A VH and VL design against the transcription modulator YdgT

The target is transcription modulator YdgT from Enterobacteriaceae, a small protein of the Hha family, which works alongside the nucleoid protein H-NS. The sequence used here may be one domain of it.

Target sequence: MTVLDYLLKFRKVSSLDNLEKLYDHLNYSLTNTEELINMYRAADHRRAELVSGGRLYDVGQVPKSVWRFVQ

The site on the target is mostly helical. Ile37, Tyr40, Arg41 and Asp44 lie in helices, as do Lys64 and Trp67 further along the chain, while Val70 and Gln71 sit in a loop. It therefore offers aromatic and greasy surface, one acidic residue, and several basic ones, including Arg68. The binder is an antibody Fv, and its residues are always given with VH or VL, numbered sequentially along each chain.

Starting design (VH and VL): VH: EVQLVESGGSVVQPGRALRLSCAASGITVSKVPMYWVRQAPGKGLEWLGVILIPGGITYYADSVKGRFTISRDNSKNTLYLQMNSLRIEDTAVYYCAKDVSFTFIPLGELDVWGQGTTVTVSS VL: QSVLTQPRSVSGSPGQSVTISCTGTSSDVSRYNDVSWYQQHPGKAPKFMIYDDSERASGVPDRFSGSKSGNTASLIISGLQAEDEADYYCSSIASNDRLVFGGGTQLTVL

The two are predicted to dock like this:
């Protein structure tokens, strides 16, 4: 699955708490390094969207200033 | 206060191995991307590699790929650089540093550095 | 291959301004192409000075400033002081998430 494929999965949840539950599940169950990297990048992207009041960004289009608010 | 302290630098012969340590305090090494950077005598800074969060995914400079391995021991809050097949050109001060980021994606902004540990490779 | 080119050395007198350049190539699709600057005194670790092309790190005097235009970033040091005599490095994340440093610039304050 690509970064976008994982991002679409994360976009099905609307809260940070539910995002982190889905993330924890995927982090536990995935063993392929390429899949893990794509999933980690997508989770970061969705965290950035949620801290921006839910604004959606295309892959690669998260403003640099938004990343500093992800914790 | 975040502090990083490198240790393990020594004088070794070419072909030998050496492990450097970077002890962290004031930060958890598994929570931020961590870097190794070296500086040969009279030369500039050279990025060697990074260990990311989570999953311990690593990237290396071409000059050390296959010879050096970055790892961490979360129970000791310590970052390691395992250096194998050392060469004379590996002679340098070795620094560990942390990224400002708390995400998997690094920002490449190294806000805290250790004092460095010196590795001399000579026959 | 991303390469950051800096002048080998620059000099200035106390109270003057100097500019240190850092020229590179943009990489396709990278999270960030922005430049950071580090100061290194002899025998010391590098100190984080400027990030995001122009933002000062905590505790950095406002006489240090940064800018970027096209593929060239600049560190501007105004009101030079003797303590500014050091080596200065730019850095950026390349397209493959690798960190790149410039070759470094030796600043002499005369």
């Amino acid at each position: 699955m690509t970064v976008l494929d994982y991002l679409l999965k994360f976009r099905k949840v609307s809260s940070l708490d539910n995002l982190e539950k889905l993330y924890d599940h995927l982090n536990y169950s995935l063993t392929n390094t390429e899949e893990l990297i794509n999933m980690y990048r997508a989770a970061d992207h969705r965290r950035a969207e949620l801290v921006s009041g839910g604004r959606l960004y295309d892959v690669g289009q998260v403003p640099k200033s938004v990343w500093r608010f992800v914790q | 206060e975040v502090q990083l302290v490198e240790s393990g630098g020594s004088v070794v012969q070419p072909g030998r191995a050496l492990r450097l340590s970077c002890a962290a305090s004031g930060i958890t090494v598994s929570k931020v991307p961590m870097y190794w950077v070296r500086q040969a005598p009279g030369k500039g800074l050279e990025w060697l590699g990074v260990i990311l969060i989570p999953g311990g995914i690593t990237y290396y400079a071409d000059s050390v790929k296959g010879r050096f391995t970055i790892s961490r021991d979360n129970s000791k809050n310590t970052l390691y650089l395992q250096m194998n097949s050392l060469r004379i050109e590996d002679t340098a001060v070795y620094y560990c540093a942390k990224d400002v980021s708390f995400t998997f994606i690094p920002l490449g902004e190294l806000d805290v550095w250790g004092q460095g540990t010196t590795v001399t490779v000579s026959s | 291959q991303s390469v950051l080119t800096q002048p080998r050395s620059v000099s200035g007198s106390p109270g003057q301004s100097v500019t240190i350049s850092c020229t590179g190539t943009s990489s396709d699709v990278s999270r960030y192409n922005d430049v950071s600057w580090y100061q290194q005194h002899p025998g010391k670790a590098p100190k984080f000075m400027i990030y995001d092309d122009s933002e000062r790190a905590s505790g950095v005097p406002d006489r240090f400033s940064g800018s970027k235009s096209g593929n060239t970033a600049s560190l501007i040091i105004s009101g030079l002081q003797a303590e500014d005599e050091a080596d200065y490095y730019c850095s950026s994340i390349a397209s493959n998430d690798r960190l790149v440093f410039g070759g470094g610039t030796q600043l002499t304050v005369l």

In the starting design, the third VH loop does much of the work. VH Phe102 lies against target Gln71, VH Thr103 against Asp44 and Val70, and VH Phe104 against Ile37, Tyr40 and Arg41. VH Pro54 and Ile57, in the second VH loop, cover Tyr40 and Ile37. VL contributes mainly charge: Asp34 and Asp52 pair with target Lys64, and Asp97 pairs with Arg41. Everything that follows, structures and outcomes alike, was computed; none of these proteins was made or measured.

The first design swaps VL Tyr51 to His. This framework residue rests its ring on target Arg68. The swap is predicted to be harmless, leaving binding about level, and the working design stays as it was. His51 makes only a slight contact with Arg68, so the larger Tyr ring probably contributed little that the design depends on.

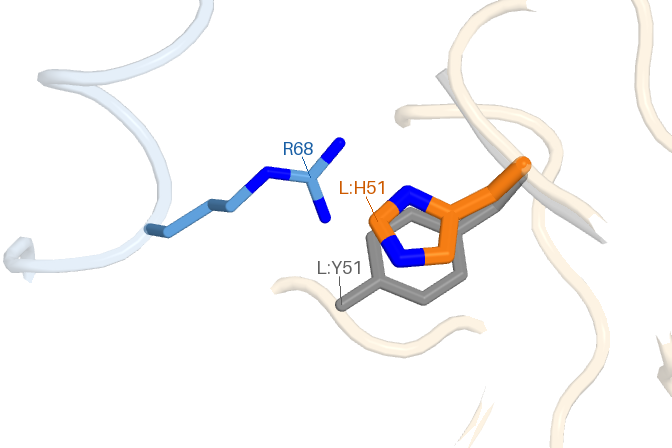
VL Tyr51 to His, with target Arg68; the old side chain is gray, the new one orange and the target residue blue. Dashes in these pictures mark polar contacts in a single prediction; the text follows the consensus of the predictions, so the two can differ.

The next design carries two swaps, VH Glu109 to Gly and VL Tyr51 to Lys. VH Glu109, in the third VH loop, forms a salt bridge with target Arg68, the same residue that VL Tyr51 covers. Together the swaps are predicted to be harmful, and the working design is kept. The model gives no reliable placement for the variant, so its new contacts are unknown. Charge is a likely cause, since one swap removes an acid near Arg68 and the other adds a base, but the two effects cannot be separated.

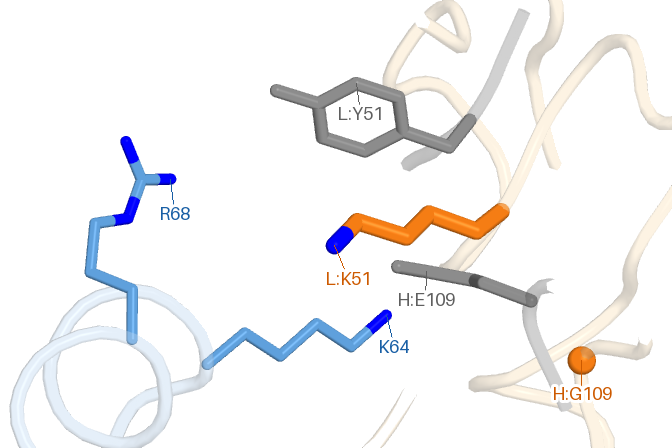
VH Glu109 to Gly and VL Tyr51 to Lys, with target Lys64 and Arg68.

Here VH Phe104 goes to Pro and VL Asp34 to Ile. VH Phe104 sits at the centre of the interface, against target Ile37, Tyr40 and Arg41, and its backbone hydrogen-bonds to Asp44. VL Asp34, in the first VL loop, pairs with Lys64. The prediction is harmful, and neither swap is carried forward. No trustworthy pose comes with it. The pair gives up both an aromatic ring and a charge partner for Lys64, either of which could account for the loss.

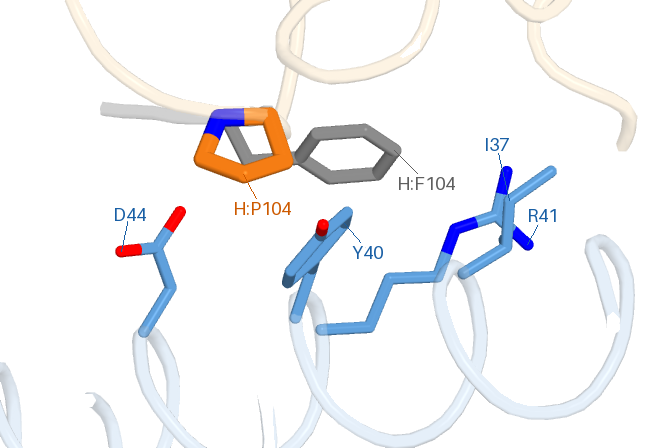
VH Phe104 to Pro, with target Ile37, Tyr40, Arg41 and Asp44.

Another pair swaps VH Pro54 to Leu and VL Tyr51 to Phe. VH Pro54 touches target Tyr40 from the second VH loop, and VL Tyr51 still lies on Arg68. This combination, too, is predicted to be harmful, and the working design does not change. Both new side chains are apolar and of reasonable size, and the variant's pose is uncertain, so the contacts do not explain the result.

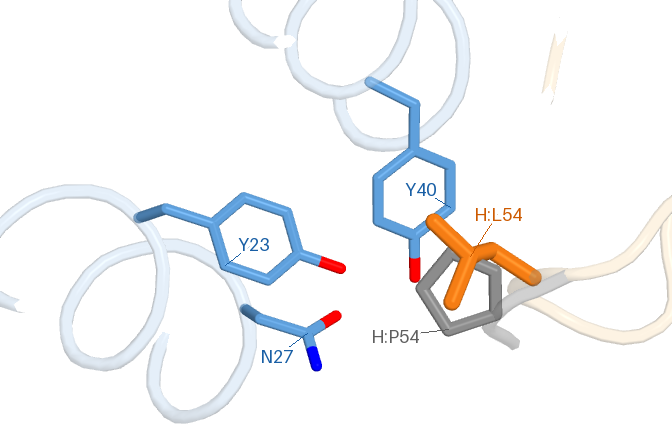
VH Pro54 to Leu, with target Tyr23, Asn27 and Tyr40.

Two swaps away from the contact surface come next: VH Pro33 to Ile in the first VH loop and VH Leu52 to Ile in the second. Neither old residue holds a steady contact with the target. The pair is predicted to be harmless, with binding about unchanged, and it is not adopted. The new residues make no steady contact either. Elsewhere VH Leu107 now reaches target Arg68, while VH Ile105 loses its backbone hydrogen bond to Asp44; perhaps the gain and the loss roughly cancel.

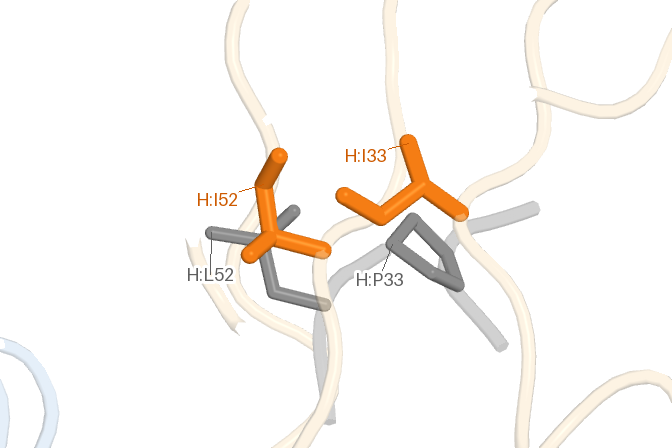
VH Pro33 to Ile and VH Leu52 to Ile, with no target residue close enough to be drawn.

VH position 104 is now changed alone, from Phe to His. In the working design this Phe still covers target Ile37, Tyr40 and Arg41 and makes its backbone hydrogen bond to Asp44. The swap is predicted to be helpful, and VH His104 joins the working design. His keeps the backbone bond, adds a side-chain hydrogen bond to Asp44, and rests on Arg41 and Asp44. VH Thr103 gains Trp67 and VH Leu107 gains Arg68, although VH Ile105 loses its backbone bond to Asp44 and VL Asp97 its salt bridge with Arg41. A polar ring probably suits the acidic Asp44 better than a purely greasy one.

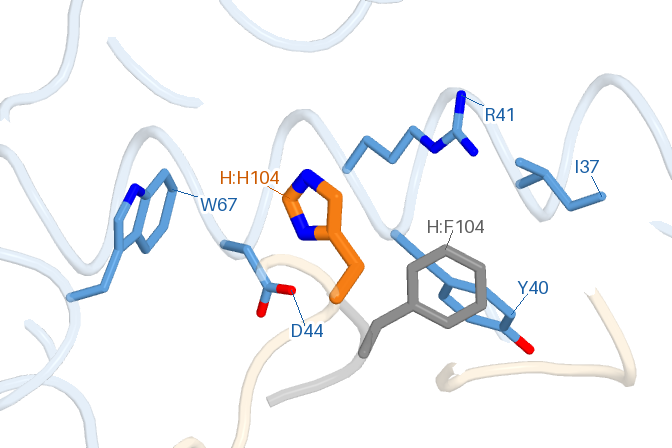
VH Phe104 to His, with target Ile37, Tyr40, Arg41, Asp44 and Trp67.

From this new starting point, VH Pro54 goes to Met and VL Asp97 to Gln. VH Pro54 still touches target Tyr40, whereas VL Asp97, in the third VL loop, no longer has a steady partner. The pair is predicted to be harmful and is dropped. The modelled pose is too uncertain to read new contacts from, and the old contacts give no clear reason.

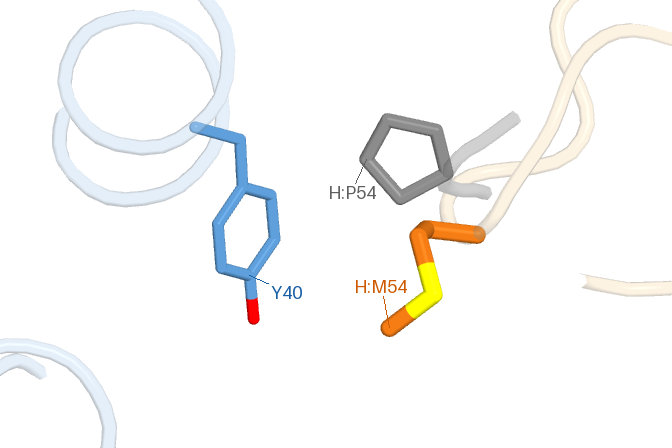
VH Pro54 to Met, laid onto the earlier design's pose, with target Tyr40.

The following design swaps VH Val100 to Ser and VH His104 to Leu. VH Val100, early in the third VH loop, only grazes target Arg68, while VH His104 hydrogen-bonds to Asp44 through both backbone and side chain. Binding is predicted to suffer severely, a strongly harmful result, so the working design keeps both residues. No dependable pose emerges. Leu cannot make a side-chain hydrogen bond to Asp44, which may be part of the loss, though this pair cannot prove it.

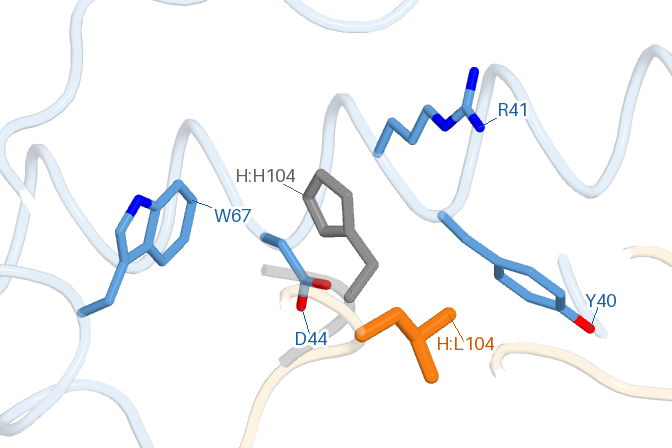
VH His104 to Leu, with target Tyr40, Arg41, Asp44 and Trp67.

VH Val100 to Ser is then taken by itself, with VH His104 left in place. The old side chain has only its glancing contact with target Arg68. Alone, the swap is predicted to be harmful, and Val100 stays. The loss is smaller than for the preceding pair, which suggests that Leu at VH 104 added harm of its own. Why Ser should cost this much is not visible in the contacts, and the variant's placement is unreliable.

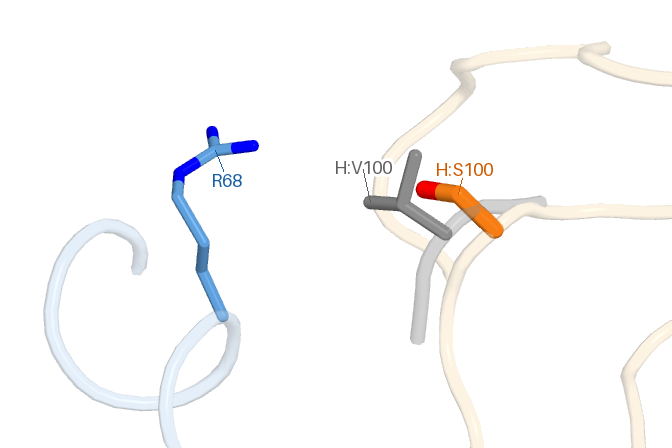
VH Val100 to Ser, with target Arg68.

Next, VH Thr103 goes to Arg and VL Asp52 to Tyr. VH Thr103 is a small residue set among target Asp44, Trp67 and Val70, and VL Asp52, in the second VL loop, now forms a salt bridge with Arg68. The two together are predicted to be severely harmful, and the working design is unchanged. The new contacts cannot be read with confidence. The pair adds a base and removes an acid at a site rich in Lys and Arg, so charge is a plausible cause, with the blame unassigned.

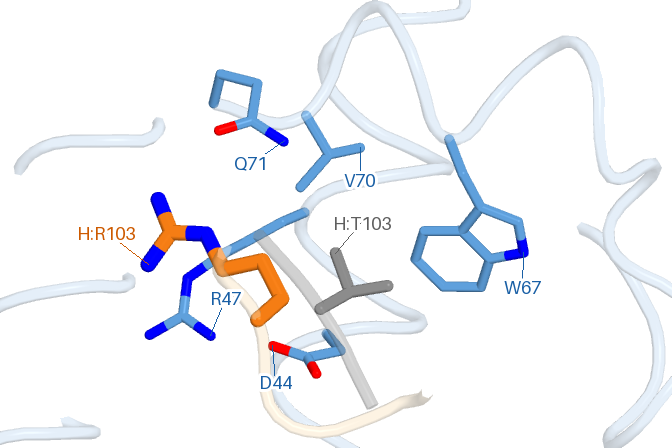
VH Thr103 to Arg, with target Asp44, Arg47, Trp67, Val70 and Gln71.

VH Pro54 to Met returns, this time with no partner. The Pro has its usual contact with target Tyr40. On its own the swap is predicted to be harmless, with binding about level, and Pro54 is retained. Met54 lightly touches Tyr23, Asn27 and Tyr40, while VH His104 gains Tyr40 and loses Arg41. One apolar side chain probably stands in for another here. The harm in the earlier pair therefore seems to need VL Gln97, alone or in combination with Met.

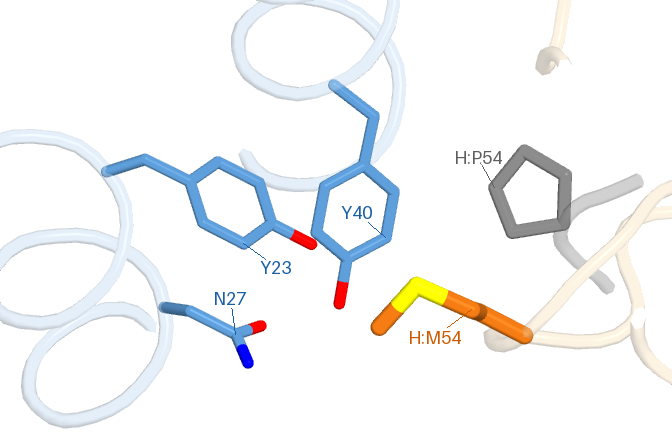
VH Pro54 to Met, with target Tyr23, Asn27 and Tyr40.

Two residues in neighbouring VH loops change next, VH Pro54 to Gly and VH His104 to Gln. The first touches target Tyr40; the second bonds to Asp44 and rests on it and on Arg41. This design is predicted to be harmful, and both old residues remain. Its pose is not reliable. Gly has no side chain to offer Tyr40, and Gln is polar but lacks a ring, so either change might contribute.

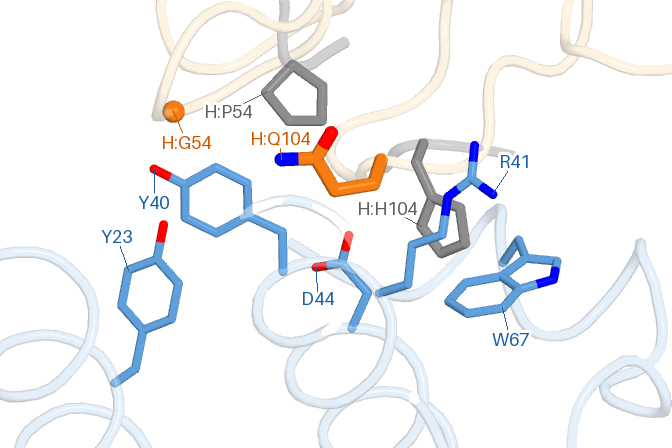
VH His104 to Gln and VH Pro54 to Gly, with target Tyr23, Tyr40, Arg41, Asp44 and Trp67.

A conservative pair follows: VH Leu107 to Ile and VL Asp34 to Glu. VH Leu107 lies on target Lys64 and Arg68, and VL Asp34 on Lys64. The swaps are predicted to be harmless, binding staying about the same, and they are not taken up. Ile107 keeps both contacts, adds Trp67 and makes a backbone hydrogen bond to Lys64; Glu34 stays against Lys64, and VH Glu109 reaches it too. Each swap preserves the character of the old residue, greasy or acidic, which probably explains the small effect.

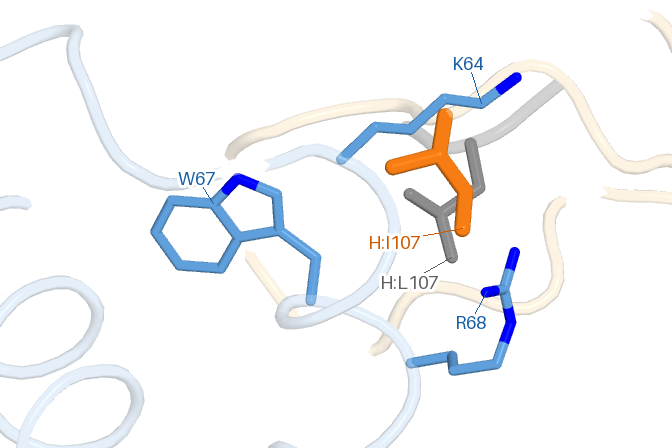
VH Leu107 to Ile, with target Lys64, Trp67 and Arg68.

VH Phe102 to Glu is a far less conservative swap. The Phe lies against target Gln71, at the loop edge of the site. The result is predicted to be harmful, and the Phe stays. No confident set of new contacts is available, but replacing a broad aromatic ring with a charged side chain likely sacrifices contact surface there.

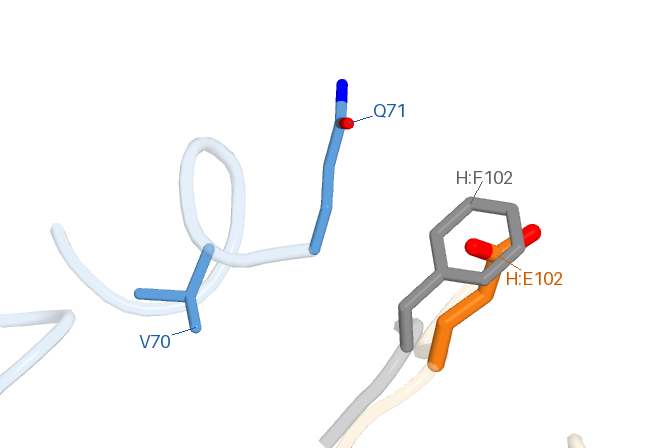
VH Phe102 to Glu, with target Val70 and Gln71.

Now VH Val100 to Ser is combined with VL Asp97 to Gln. In the working design VH Val100 only brushes target Arg68, and VL Asp97 has no steady contact. Together they are predicted to be strongly helpful, by a large margin, and both are carried forward. The binder shifts on the target. Ser100 has no steady contact and Gln97 only a faint one with Arg41, but VH His104 now packs against Tyr23 and hydrogen-bonds to it, and VH Ile57 reaches Thr33. Some contacts to Arg41, Lys64 and Trp67 are lost. Because Ser100 alone was predicted to be harmful, the benefit seems to depend on Gln97 or on the pairing, probably through the new placement.

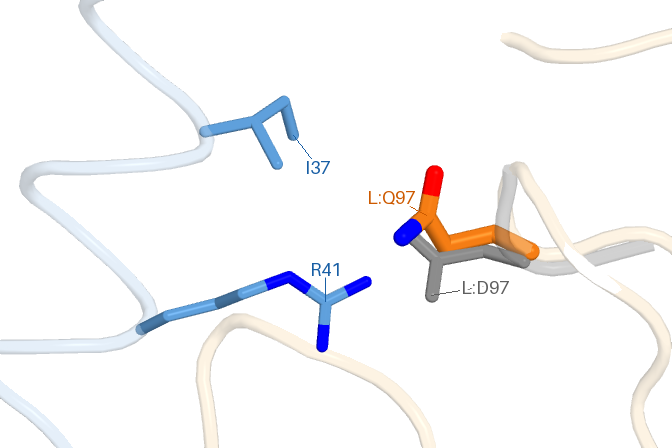
VL Asp97 to Gln, the old binder laid onto the new pose, with target Ile37 and Arg41.

The next design changes two VL residues, Ser30 to Gly in the first loop and Ala94 to Asp in the third. Neither old side chain has a steady contact with the target. The pair is predicted to be helpful, and both swaps enter the working design. The new residues do not touch the target steadily either, but the backbone of VL Ser95 gains a hydrogen bond to target Arg41. Asp94 is its direct neighbour and may influence that loop, although the two swaps were never tried apart.

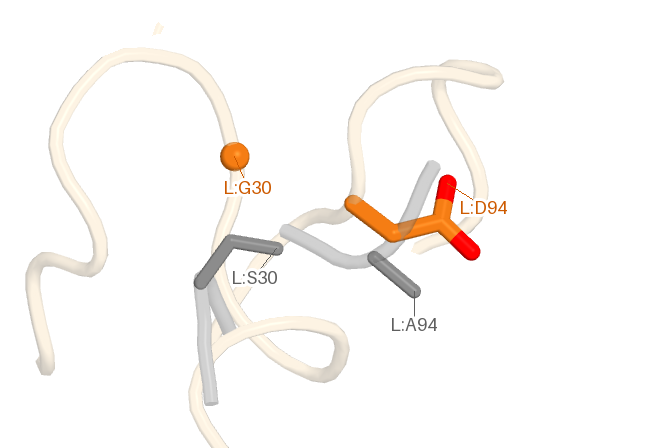
VL Ser30 to Gly and VL Ala94 to Asp, the old binder laid onto the new pose, with no target residue close enough to be drawn.

This last working design is the best overall, and is predicted to bind far better than the start. It carries VH Ser100 and His104, and VL Gly30, Asp94 and Gln97.

Final design (VH and VL): VH: EVQLVESGGSVVQPGRALRLSCAASGITVSKVPMYWVRQAPGKGLEWLGVILIPGGITYYADSVKGRFTISRDNSKNTLYLQMNSLRIEDTAVYYCAKDSSFTHIPLGELDVWGQGTTVTVSS VL: QSVLTQPRSVSGSPGQSVTISCTGTSSDVGRYNDVSWYQQHPGKAPKFMIYDDSERASGVPDRFSGSKSGNTASLIISGLQAEDEADYYCSSIDSNQRLVFGGGTQLTVL

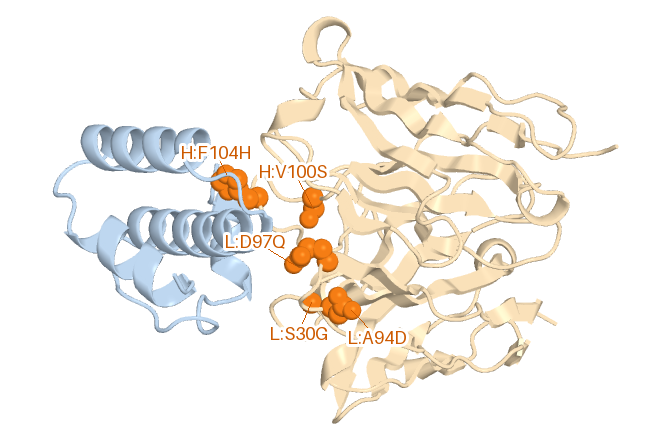
The whole final complex, with the target pale blue, the binder pale orange, and the side chains that differ from the start shown as orange spheres.

What this target wants, as far as the predictions go, is a third VH loop that mixes aromatic and polar character. At VH 104 they favor His, which meets target Asp44, Tyr23 and Tyr40; Phe is weaker, and Leu, Gln and Pro appeared only in harmful pairs. At VH 102 they favor an aromatic residue against Gln71, and an acid there should be avoided. VH Thr103 fits among Asp44, Trp67 and Val70, and a large basic residue is a doubtful replacement, having been tried only with a second swap.

Around the centre, VH 54 wants a modest apolar side chain near Tyr40. Pro and Met are about equal, while Leu and Gly fared badly only in company. VH Ile57 adds greasy contact with Thr33, Leu36 and Ile37. On the VL side, the predictions favor an acid at position 34 facing Lys64, where Asp and Glu both seem acceptable, and they give reason to keep Asp52 near the same Lys. Adding bases or removing acids close to Lys64 and Arg68 looks risky, though each such case involved two swaps. Finally, residues with little or no contact still matter: VH Ser100 is predicted to hurt alone yet belongs to a strongly helpful pair, so such positions are best judged in combination.